Notes on a three-helix minibinder against a macro domain

The target is a macro domain-containing protein, shown here as a single chain that may be one domain of the full protein. Macro domains are best known for binding ADP-ribose and related molecules.

Target sequence: MNKIHYLKGDAVYPQARGNIIITHICNDIGVWGRGFVIALSARWMAPEIEFLIWRKEGNDFSLGNVQFVKVTPTITVANMIAQHDIISKNGVPPIRYEALEECLEKTAQKAVELEASIHMPRIGCGFAGGSWKTIEDIILKTIISKNIEVYVYDL

The binder is a minibinder of 63 residues, and the work starts from this design.

Starting binder: MKKILEELYQEFRRLVAEENYKEALKIQKEYREIFPKVPKSERNDQDLIQFNKARKRIKKLIE

Here is the predicted structure of the unmutated complex.
């Protein structure tokens, strides 16, 4: 049984060989401005541009859906829509755990297809207001249960 | 020359975020024209491929 590998580093520089999916949480209002996305845009333009085009087209631009963006021959970025808005409202944080589960299921399916490992920052913990324990349990259920290698990066 | 590619990249990002697609396409054209003039050691072919993909997507949006 594989386990989550916790590494020191930046997920935009993954520390594994082979095919790689870098995954992260996006909001459902189409904002690309803070946190991990800054590191993504500094390295590759496509994840941001494709997200903004997806926002404009609007097809399936909603909680629980994922956009896969190939950035090199071996690296794909997964834009997962798993938070509502970018701020808490009425004491409710932006994270949507049910949507995250849907996104991670789709991401795991893609990882099987590509024979890829999955790499991420501590998704959902900043402005999204999520509990890492809850998010970790979802990762175990959706990705680790499929025997997929997962790497979580702390700067 | 590397700085000019970076400046065009940042301007393109801003214009797409503002949904100013007509001007974004002008920036993409300039990027495409300047790219081969930059030394190979200072440019990334994958960046040009991504710009060309974005161009196609944006043209469809403004039809």
């Amino acid at each position: 049984m594989n386990k989550i590998h916790y590494l020191k580093g930046d997920a935009v520089y993954p520390q594994a060989r082979g095919n790689i999916i870098i995954t992260h949480i996006c909001n459902d209002i189409g904002v690309w401005g803070r946190g991990f996305v800054i590191a993504l845009s500094a390295r590759w333009m496509a994840p941001e541009i494709e997200f903004l085009i997806w926002r404009k087209e609007g097809n399936d631009f909603s909680l629980g859906n994922v956009q896969f963006v190939k950035v090199t021959p071996t690296i794909t970025v997964a834009n997962m829509i798993a938070q509502h808005d970018i701020i808490s409202k009425n004491g409710v944080p932006p994270i949507r755990y049910e949507a995250l589960e849907e996104c991670l299921e789709k991401t795991a399916q893609k990882a099987v297809e590509l024979e890829a490992s999955i790499h991420m920052p501590r998704i959902g913990c900043g402005f999204a207001g999520g509990s890492w324990k809850t998010i970790e349990d979802i990762i175990l259920k959706t990705i680790i249960s499929k025997n997929i290698e997962v790497y979580v990066y702390d700067l | 020359m590397k700085k000019i590619l970076e400046e065009l990249y940042q301007e393109f990002r801003r214009l797409v975020a503002e949904e100013n697609y007509k001007e974004a396409l002008k920036i993409q054209k300039e990027y495409r024209e300047i790219f081969p003039k930059v030394p190979k050691s200072e440019r990334n072919d994958q960046d040009l491929i991504q710009f060309n993909k974005a161009r196609k997507r944006i043209k469809k949006l403004i039809e």

Every structure and every binding effect described here is computed, not measured in a laboratory.

The site on the target is mostly helical, running from Ser41 to Glu57, with Trp44 in a loop and Val71 on a nearby strand. It mixes greasy side chains (Met45, Ile49, Leu52, Ile53) with charged ones: Glu48, Glu50 and Glu57 are negative, Arg55 and Lys56 positive. The binder meets it mainly with its first and third helices. Phe12 and Val16 cover the greasy part, while Arg13, Glu19 and Arg57 pair with charges. Each variant below is compared with the template, meaning the best design so far, and a change is carried forward only if the variant is predicted to beat it.

The first variant makes two changes, Ala17 to Leu on helix 1 and Arg57 to Gln on helix 3. According to the structural model, the pair decreases binding to the target by a large margin, so the template stays. In the template, the backbone of Ala17 hydrogen-bonds to target Arg55, and Arg57 forms salt bridges with Glu50 and Glu57 while packing against Ile53. The variant has no reliable predicted placement, so its new contacts cannot be read. Gln has no charge to offer the two glutamates, which may contribute, but the two changes cannot be separated.

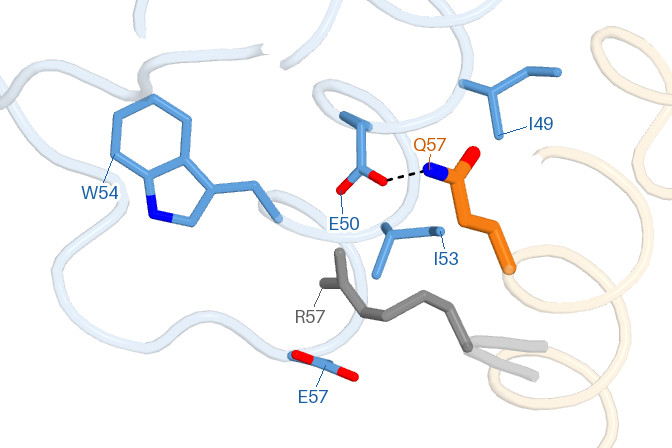
Arg57 to Gln, with the old side chain in gray, the new one in orange and target residues, including Glu50, Ile53 and Glu57, in blue. The close-ups each come from a single predicted structure, whose polar contacts are dashed; the text counts only contacts that most of the models share.

Next comes Glu19 to Met, in the loop after helix 1. For this variant, the predicted binding affinity declines, again by a large margin, and Glu19 is kept. Glu19 forms salt bridges with target Arg55 and Lys56. No trustworthy pose emerges for Met19, but a neutral side chain cannot replace those charge pairs, which is a likely reason for the loss.

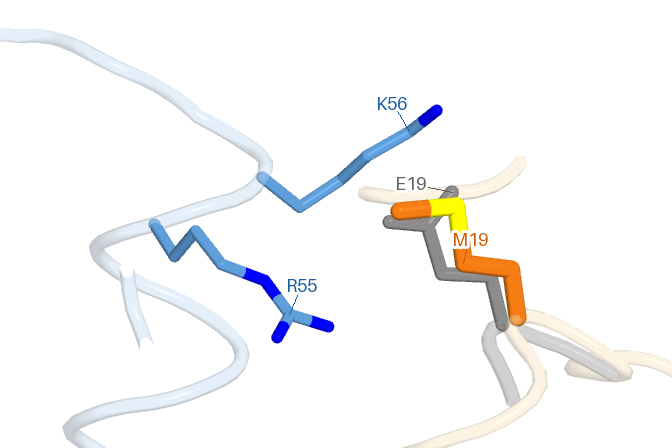
Glu19 to Met, laid onto the earlier design's pose, near target Arg55 and Lys56.

The next variant combines Val16 to Trp on helix 1 with Ala54 to Val on helix 3. Compared with the template, it is predicted to reduce affinity for the target, and it is set aside. Val16 packs against target Ile49 and Leu52, and Ala54 sits close to Ile49 and Ile53 with little real contact. Both replacements are larger, so crowding is a reasonable guess, but the model is not sure of the new pose and the changes are not tested apart.

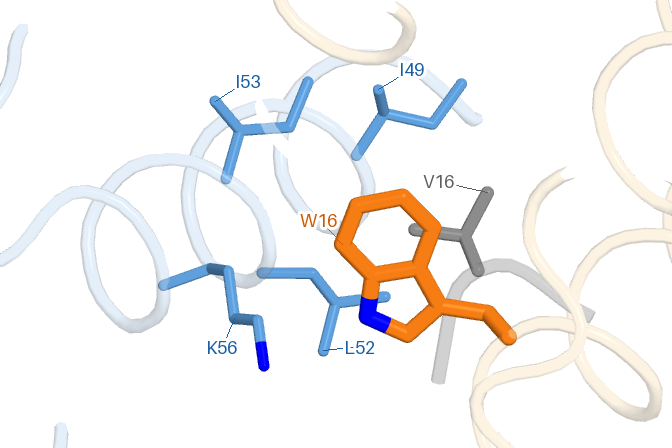
Val16 to Trp, near target Ile49, Leu52, Ile53 and Lys56.

Ile49 to Phe, on helix 3, is set against the template, and its predicted binding to the target is found to be superior. Phe49 becomes part of the template. Neither the old side chain nor the new one holds a steady contact with the target, so the contacts do not explain the gain. An effect inside the binder itself is possible, but nothing here shows it.

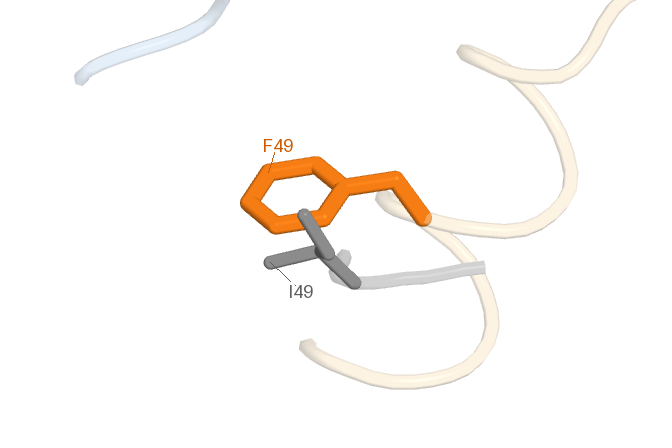
Ile49 to Phe on the binder, with no target residue close enough to be drawn.

Under Tyr9 to Arg, on helix 1, the interface with the target is predicted to become stronger, and Arg9 joins the template. Both side chains hydrogen-bond to the backbone of target Ser41 and pack against Met45, so this position looks much the same before and after. Around it, Phe12 and Arg13 now pack against Met45, while Arg13 no longer packs against Glu48 and the backbone bond from Ala17 to Arg55 disappears. Arg does add a positive charge near a site that contains Glu48, which may help, though no salt bridge from Arg9 appears.

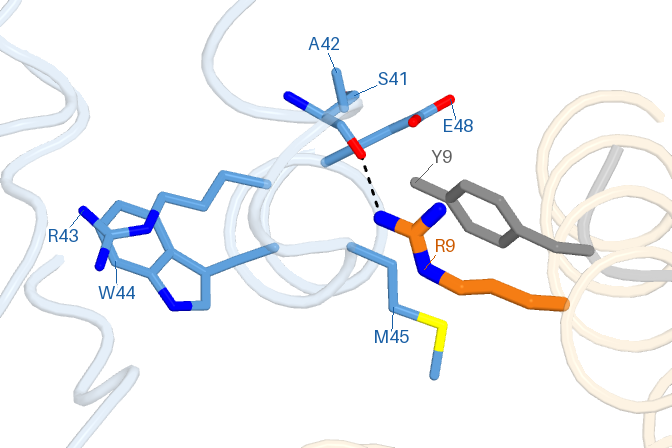
Tyr9 to Arg, near target Ser41, Met45 and Glu48.

Position 19 returns with Glu19 to Tyr. According to the structural model, this change decreases binding to the target, and the template keeps Glu19. Tyr19 is far from idle: it packs against Leu52, Arg55 and Lys56 and hydrogen-bonds to Arg55 and to the backbone of Leu52. What it cannot do is form the two salt bridges, and that lost charge pairing is the likeliest cost. Elsewhere, Tyr21 and Leu61 stop packing against Lys56, and Arg57 loses its salt bridge with Glu57.

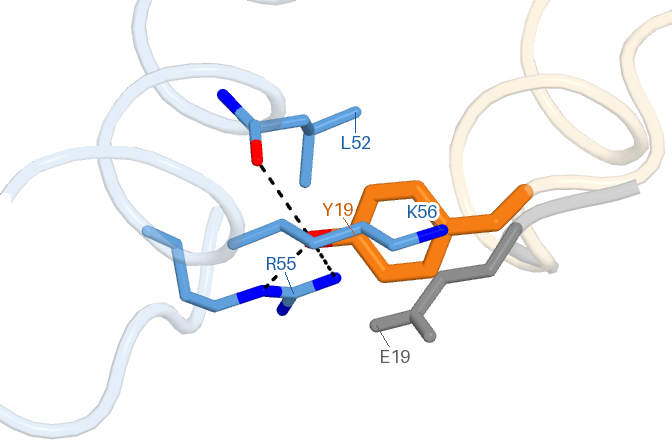
Glu19 to Tyr, near target Leu52, Arg55 and Lys56.

The next variant carries Arg9 to Met and Arg13 to Leu, both on helix 1. Its predicted binding affinity declines by a large margin, so both arginines stay. Met9 still packs against Met45 but loses the hydrogen bond to Ser41. Leu13 packs against Glu48 and Ile49 but gives up the salt bridge with Glu48. Two positive, polar side chains have become greasy ones, a plausible cause of the decline, though the share of each is unknown.

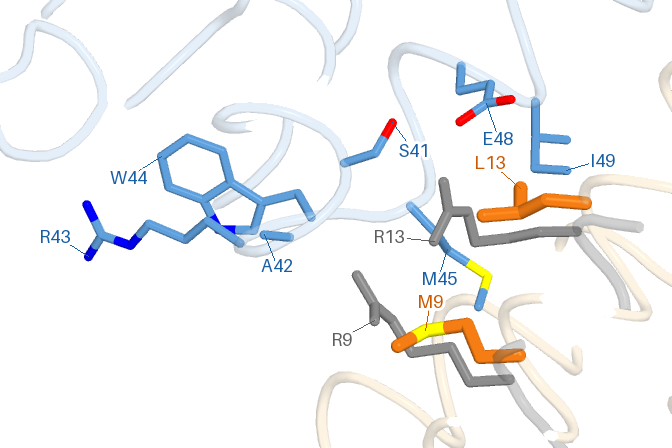
Arg9 to Met and Arg13 to Leu, near target Ser41, Met45, Glu48 and Ile49.

Phe12 to Trp, compared with the template, is predicted to reduce affinity for the target substantially. Phe12 remains. It packs against Met45 and Ile49, whereas Trp12 packs against Ile49 and Ile53, and the whole binder shifts on the surface. Val16 then loses both of its contacts, with Ile49 and Leu52. The larger ring system probably does not fit the space that Phe fills, even though new contacts form around Arg9 and Arg13.

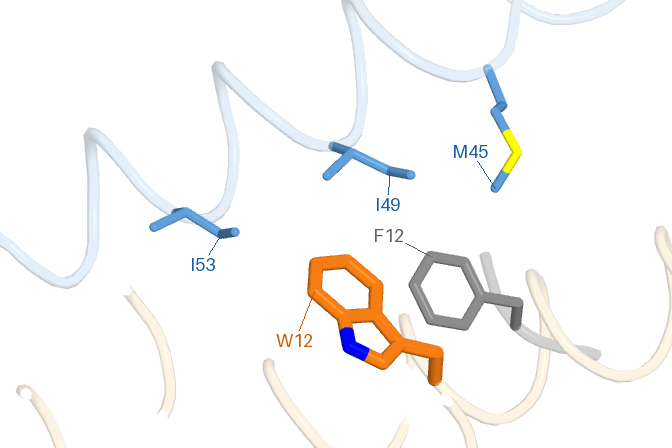
Phe12 to Trp, near target Met45, Ile49 and Ile53.

Arg9 to Met is now paired with Arg57 to Leu. This variant is set against the template, and its predicted binding to the target is found to be far inferior, so neither change is kept. Met9 again keeps Met45 and loses the Ser41 bond. Leu57 packs against Ala46, Ile49, Glu50 and Ile53, more neighbors than Arg57 had, but it cannot form salt bridges with Glu50 and Glu57. The pose moves, and Arg13 loses its salt bridge with Glu48. Lost charge pairing is a fair suspicion, with the blame still shared between two changes.

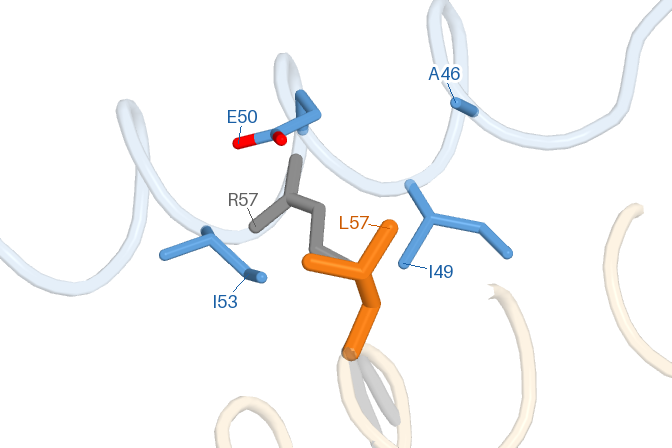
Arg57 to Leu, with the old binder laid onto the new pose, near target Ala46, Ile49, Glu50 and Ile53.

Under Arg9 to Ser, a single change, the interface with the target is predicted to become weaker, and Arg9 stays. Ser9 loses the hydrogen bond to Ser41 and comes only loosely near Met45. Arg13 and Ala17 pick up some extra packing, against Glu48, Ile49 and Leu52, without making up the difference. Ser is probably too short to do the work of Arg here.

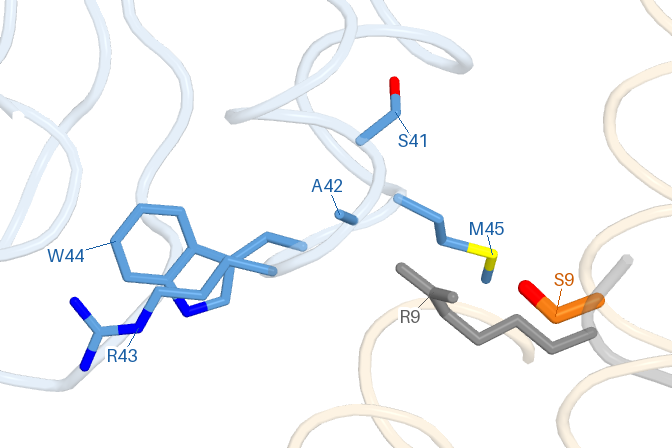
Arg9 to Ser, near target Ser41, Trp44 and Met45.

The next variant changes Phe12 to Tyr and Arg57 to Tyr. According to the structural model, the pair decreases binding to the target by a large margin, and the template is unchanged. Phe12 had packed against Met45 and Ile49, and Arg57 had paired with Glu50 and Glu57. With no dependable pose, the new contacts are unknown. Tyr12 adds a polar group in a greasy spot and Tyr57 removes a charge; either could hurt.

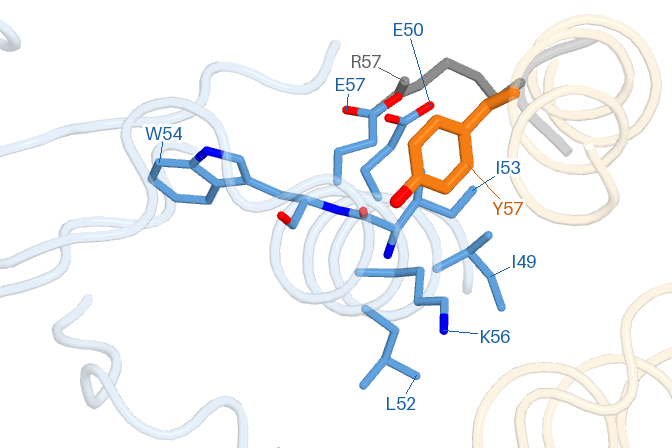
Arg57 to Tyr, laid onto the earlier design's pose, near target Glu50, Ile53 and Glu57.

Arg57 to Lys comes with Leu61 to Gly, both on helix 3. For this variant, the predicted binding affinity declines by a large margin, so Arg57 and Leu61 remain. Lys57 still packs against Glu50 and Ile53, but despite its positive charge it shows no salt bridge. Gly61 has no side chain to replace the packing of Leu61 against Lys56, a likely part of the cost. Lys53 gains a salt bridge with Glu50, which is not enough to compensate.

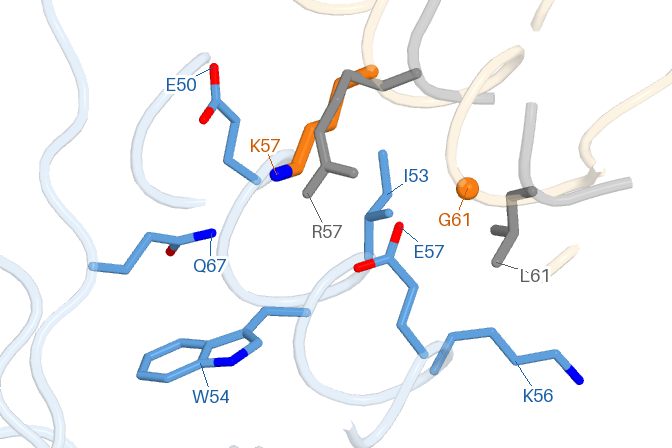
Arg57 to Lys and Leu61 to Gly, near target Glu50, Ile53, Lys56 and Glu57.

Glu19 to Thr, compared with the template, is predicted to reduce affinity for the target by a large margin, and Glu19 stays once more. Thr19 packs against Lys56 but forms no salt bridge with it or with Arg55. Tyr21 also loses its packing against Lys56, and Arg57 its salt bridge with Glu57. As with the other replacements here, the missing negative charge is the simplest explanation.

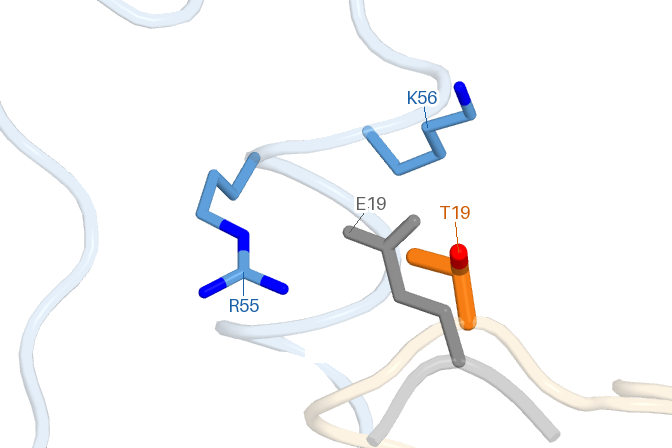
Glu19 to Thr, near target Arg55 and Lys56.

Tyr21 to Asp, on helix 2, is tried with Arg57 to Gly. The variant is set against the template, and its predicted binding to the target is found to be far inferior; both original residues stay. Tyr21 packs against Lys56, and Arg57 holds Glu50 and Glu57. The new placement is too uncertain to interpret, but Gly57 has no side chain with which to hold anything, so some loss there is expected.

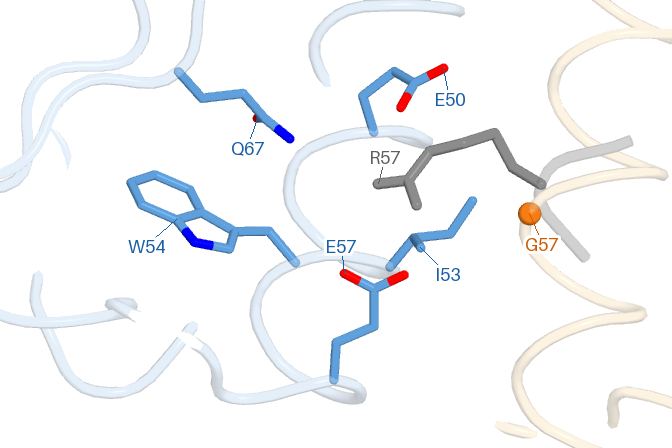
Arg57 to Gly, near target Glu50, Ile53 and Glu57.

Under Arg9 to Leu, the interface with the target is predicted to become much weaker, and Arg9 is retained. Leu9 still packs against Met45, but the hydrogen bond to the Ser41 backbone is gone. Because this is a single change, it suggests that greasy contact alone is not enough at position 9 and that a polar group is needed as well.

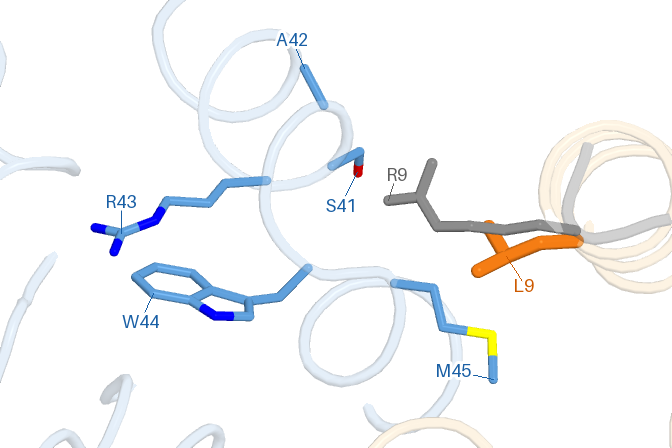
Arg9 to Leu, near target Ser41, Trp44 and Met45.

Next, Arg13 to Lys is combined with Phe51 to Val on helix 3. According to the structural model, the pair decreases binding to the target by a large margin, so the template stands. The contacts do not account for this: Lys13 keeps the salt bridge with Glu48 and the packing on Met45, and Val51 still packs against Met45. Val is smaller than Phe and may cover less of Met45, but that is only a guess.

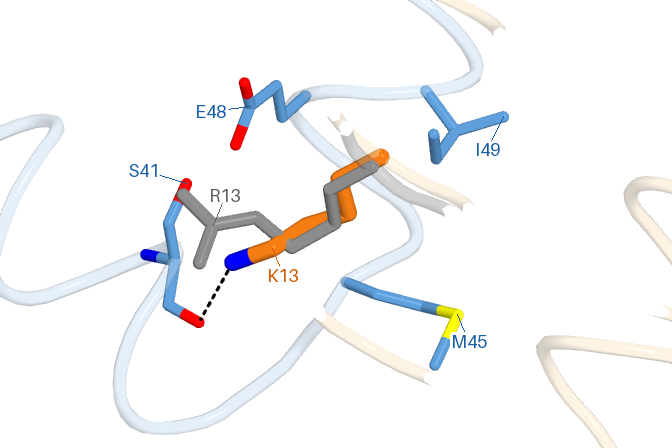
Arg13 to Lys, near target Ser41, Met45, Glu48 and Ile49.

Two more changes on helix 3 come together, Gln50 to Asp and Lys53 to Gln. For this variant, the predicted binding affinity improves, and both enter the template. Gln50 had packed against Ala46; Asp50 packs against Met45 and hydrogen-bonds to its backbone. Lys53 had come only loosely near Lys70, and Gln53 has no steady contact. The new hydrogen bond may explain the gain, while removing a positive charge near Lys70 may also help, and the two are not separated.

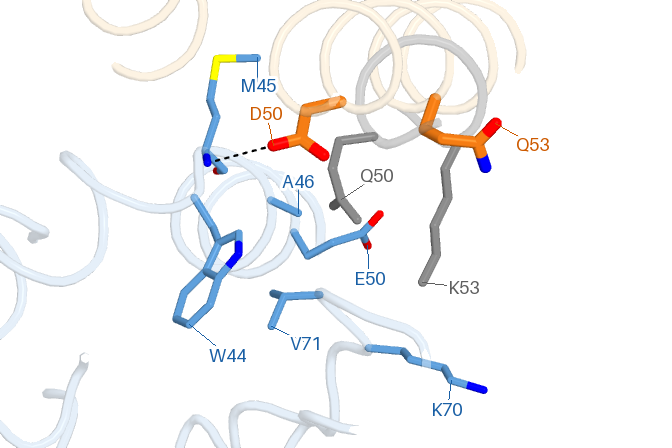
Gln50 to Asp and Lys53 to Gln, near target Met45, Ala46 and Lys70.

Gln28 to His, on helix 2, is paired with Gln46 to Glu, on helix 3. Compared with the template, the variant is predicted to reduce affinity for the target by a large margin, and neither change is kept. Position 28 has no steady contact before or after. Glu46 gains a salt bridge with Arg43 and packs against Thr72, but the packing of Gln46 against Trp44 is lost. Farther off, Arg9 loses its bond to Ser41 and Val16 its packing on Leu52. The new charge may pull the binder out of its better arrangement.

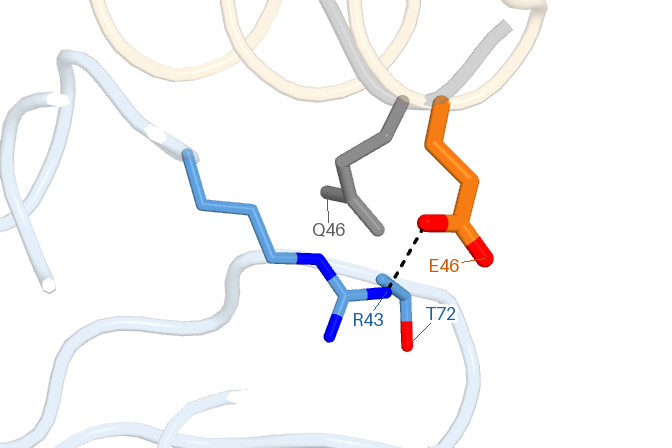
Gln46 to Glu, with the old binder laid onto the new pose, near target Arg43 and Thr72.

The best design is therefore the one that carries Tyr9 to Arg, Ile49 to Phe, Gln50 to Asp and Lys53 to Gln. It is predicted to bind far better than the starting design, with a confidently modelled interface.

Best binder: MKKILEELRQEFRRLVAEENYKEALKIQKEYREIFPKVPKSERNDQDLFDFNQARKRIKKLIE

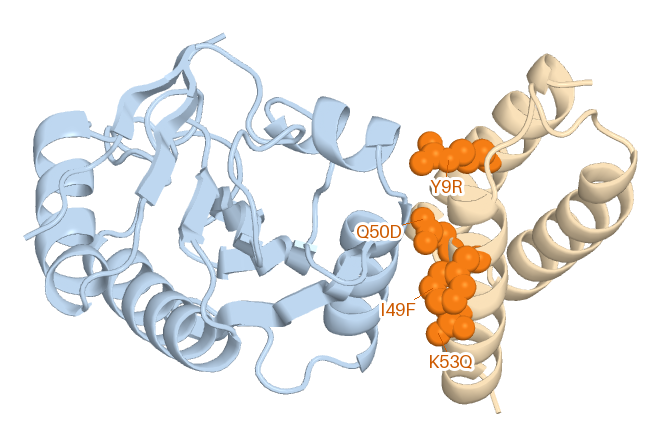
The whole complex, with the target in pale blue, the binder in pale orange and the side chains that differ from the start as orange spheres.

What does this target want from a binder? The predictions favor a greasy center framed by matched charges. At the center, they favor Phe at position 12, against Met45 and Ile49; Trp alone does much worse there. Val16 packs beside it, and its one larger replacement fared worse, though alongside another change.

Around that center, charge and polarity matter. Position 19 has the clearest lesson: it needs a negative side chain for Arg55 and Lys56, since Met, Tyr and Thr each lose predicted affinity as single changes. Position 9 favors a long side chain that reaches both the Ser41 backbone and Met45, with Arg ahead of Tyr, and Ser and Leu both falling short. Position 57 appears to want Arg, facing Glu50 and Glu57, as all five replacements did far worse, but each came with a second change. Arg13, facing Glu48, is also best left alone, with the same doubt. Asp50 looks useful for its bond to the Met45 backbone, though it arrived with Gln53.

The things to avoid are greasy or neutral substitutes for residues that pair with charges, and oversized rings in the greasy center. A longer list of contacts is not a safe guide either: Tyr19 and Leu57 both touched more of the target, and both variants were predicted to bind less well.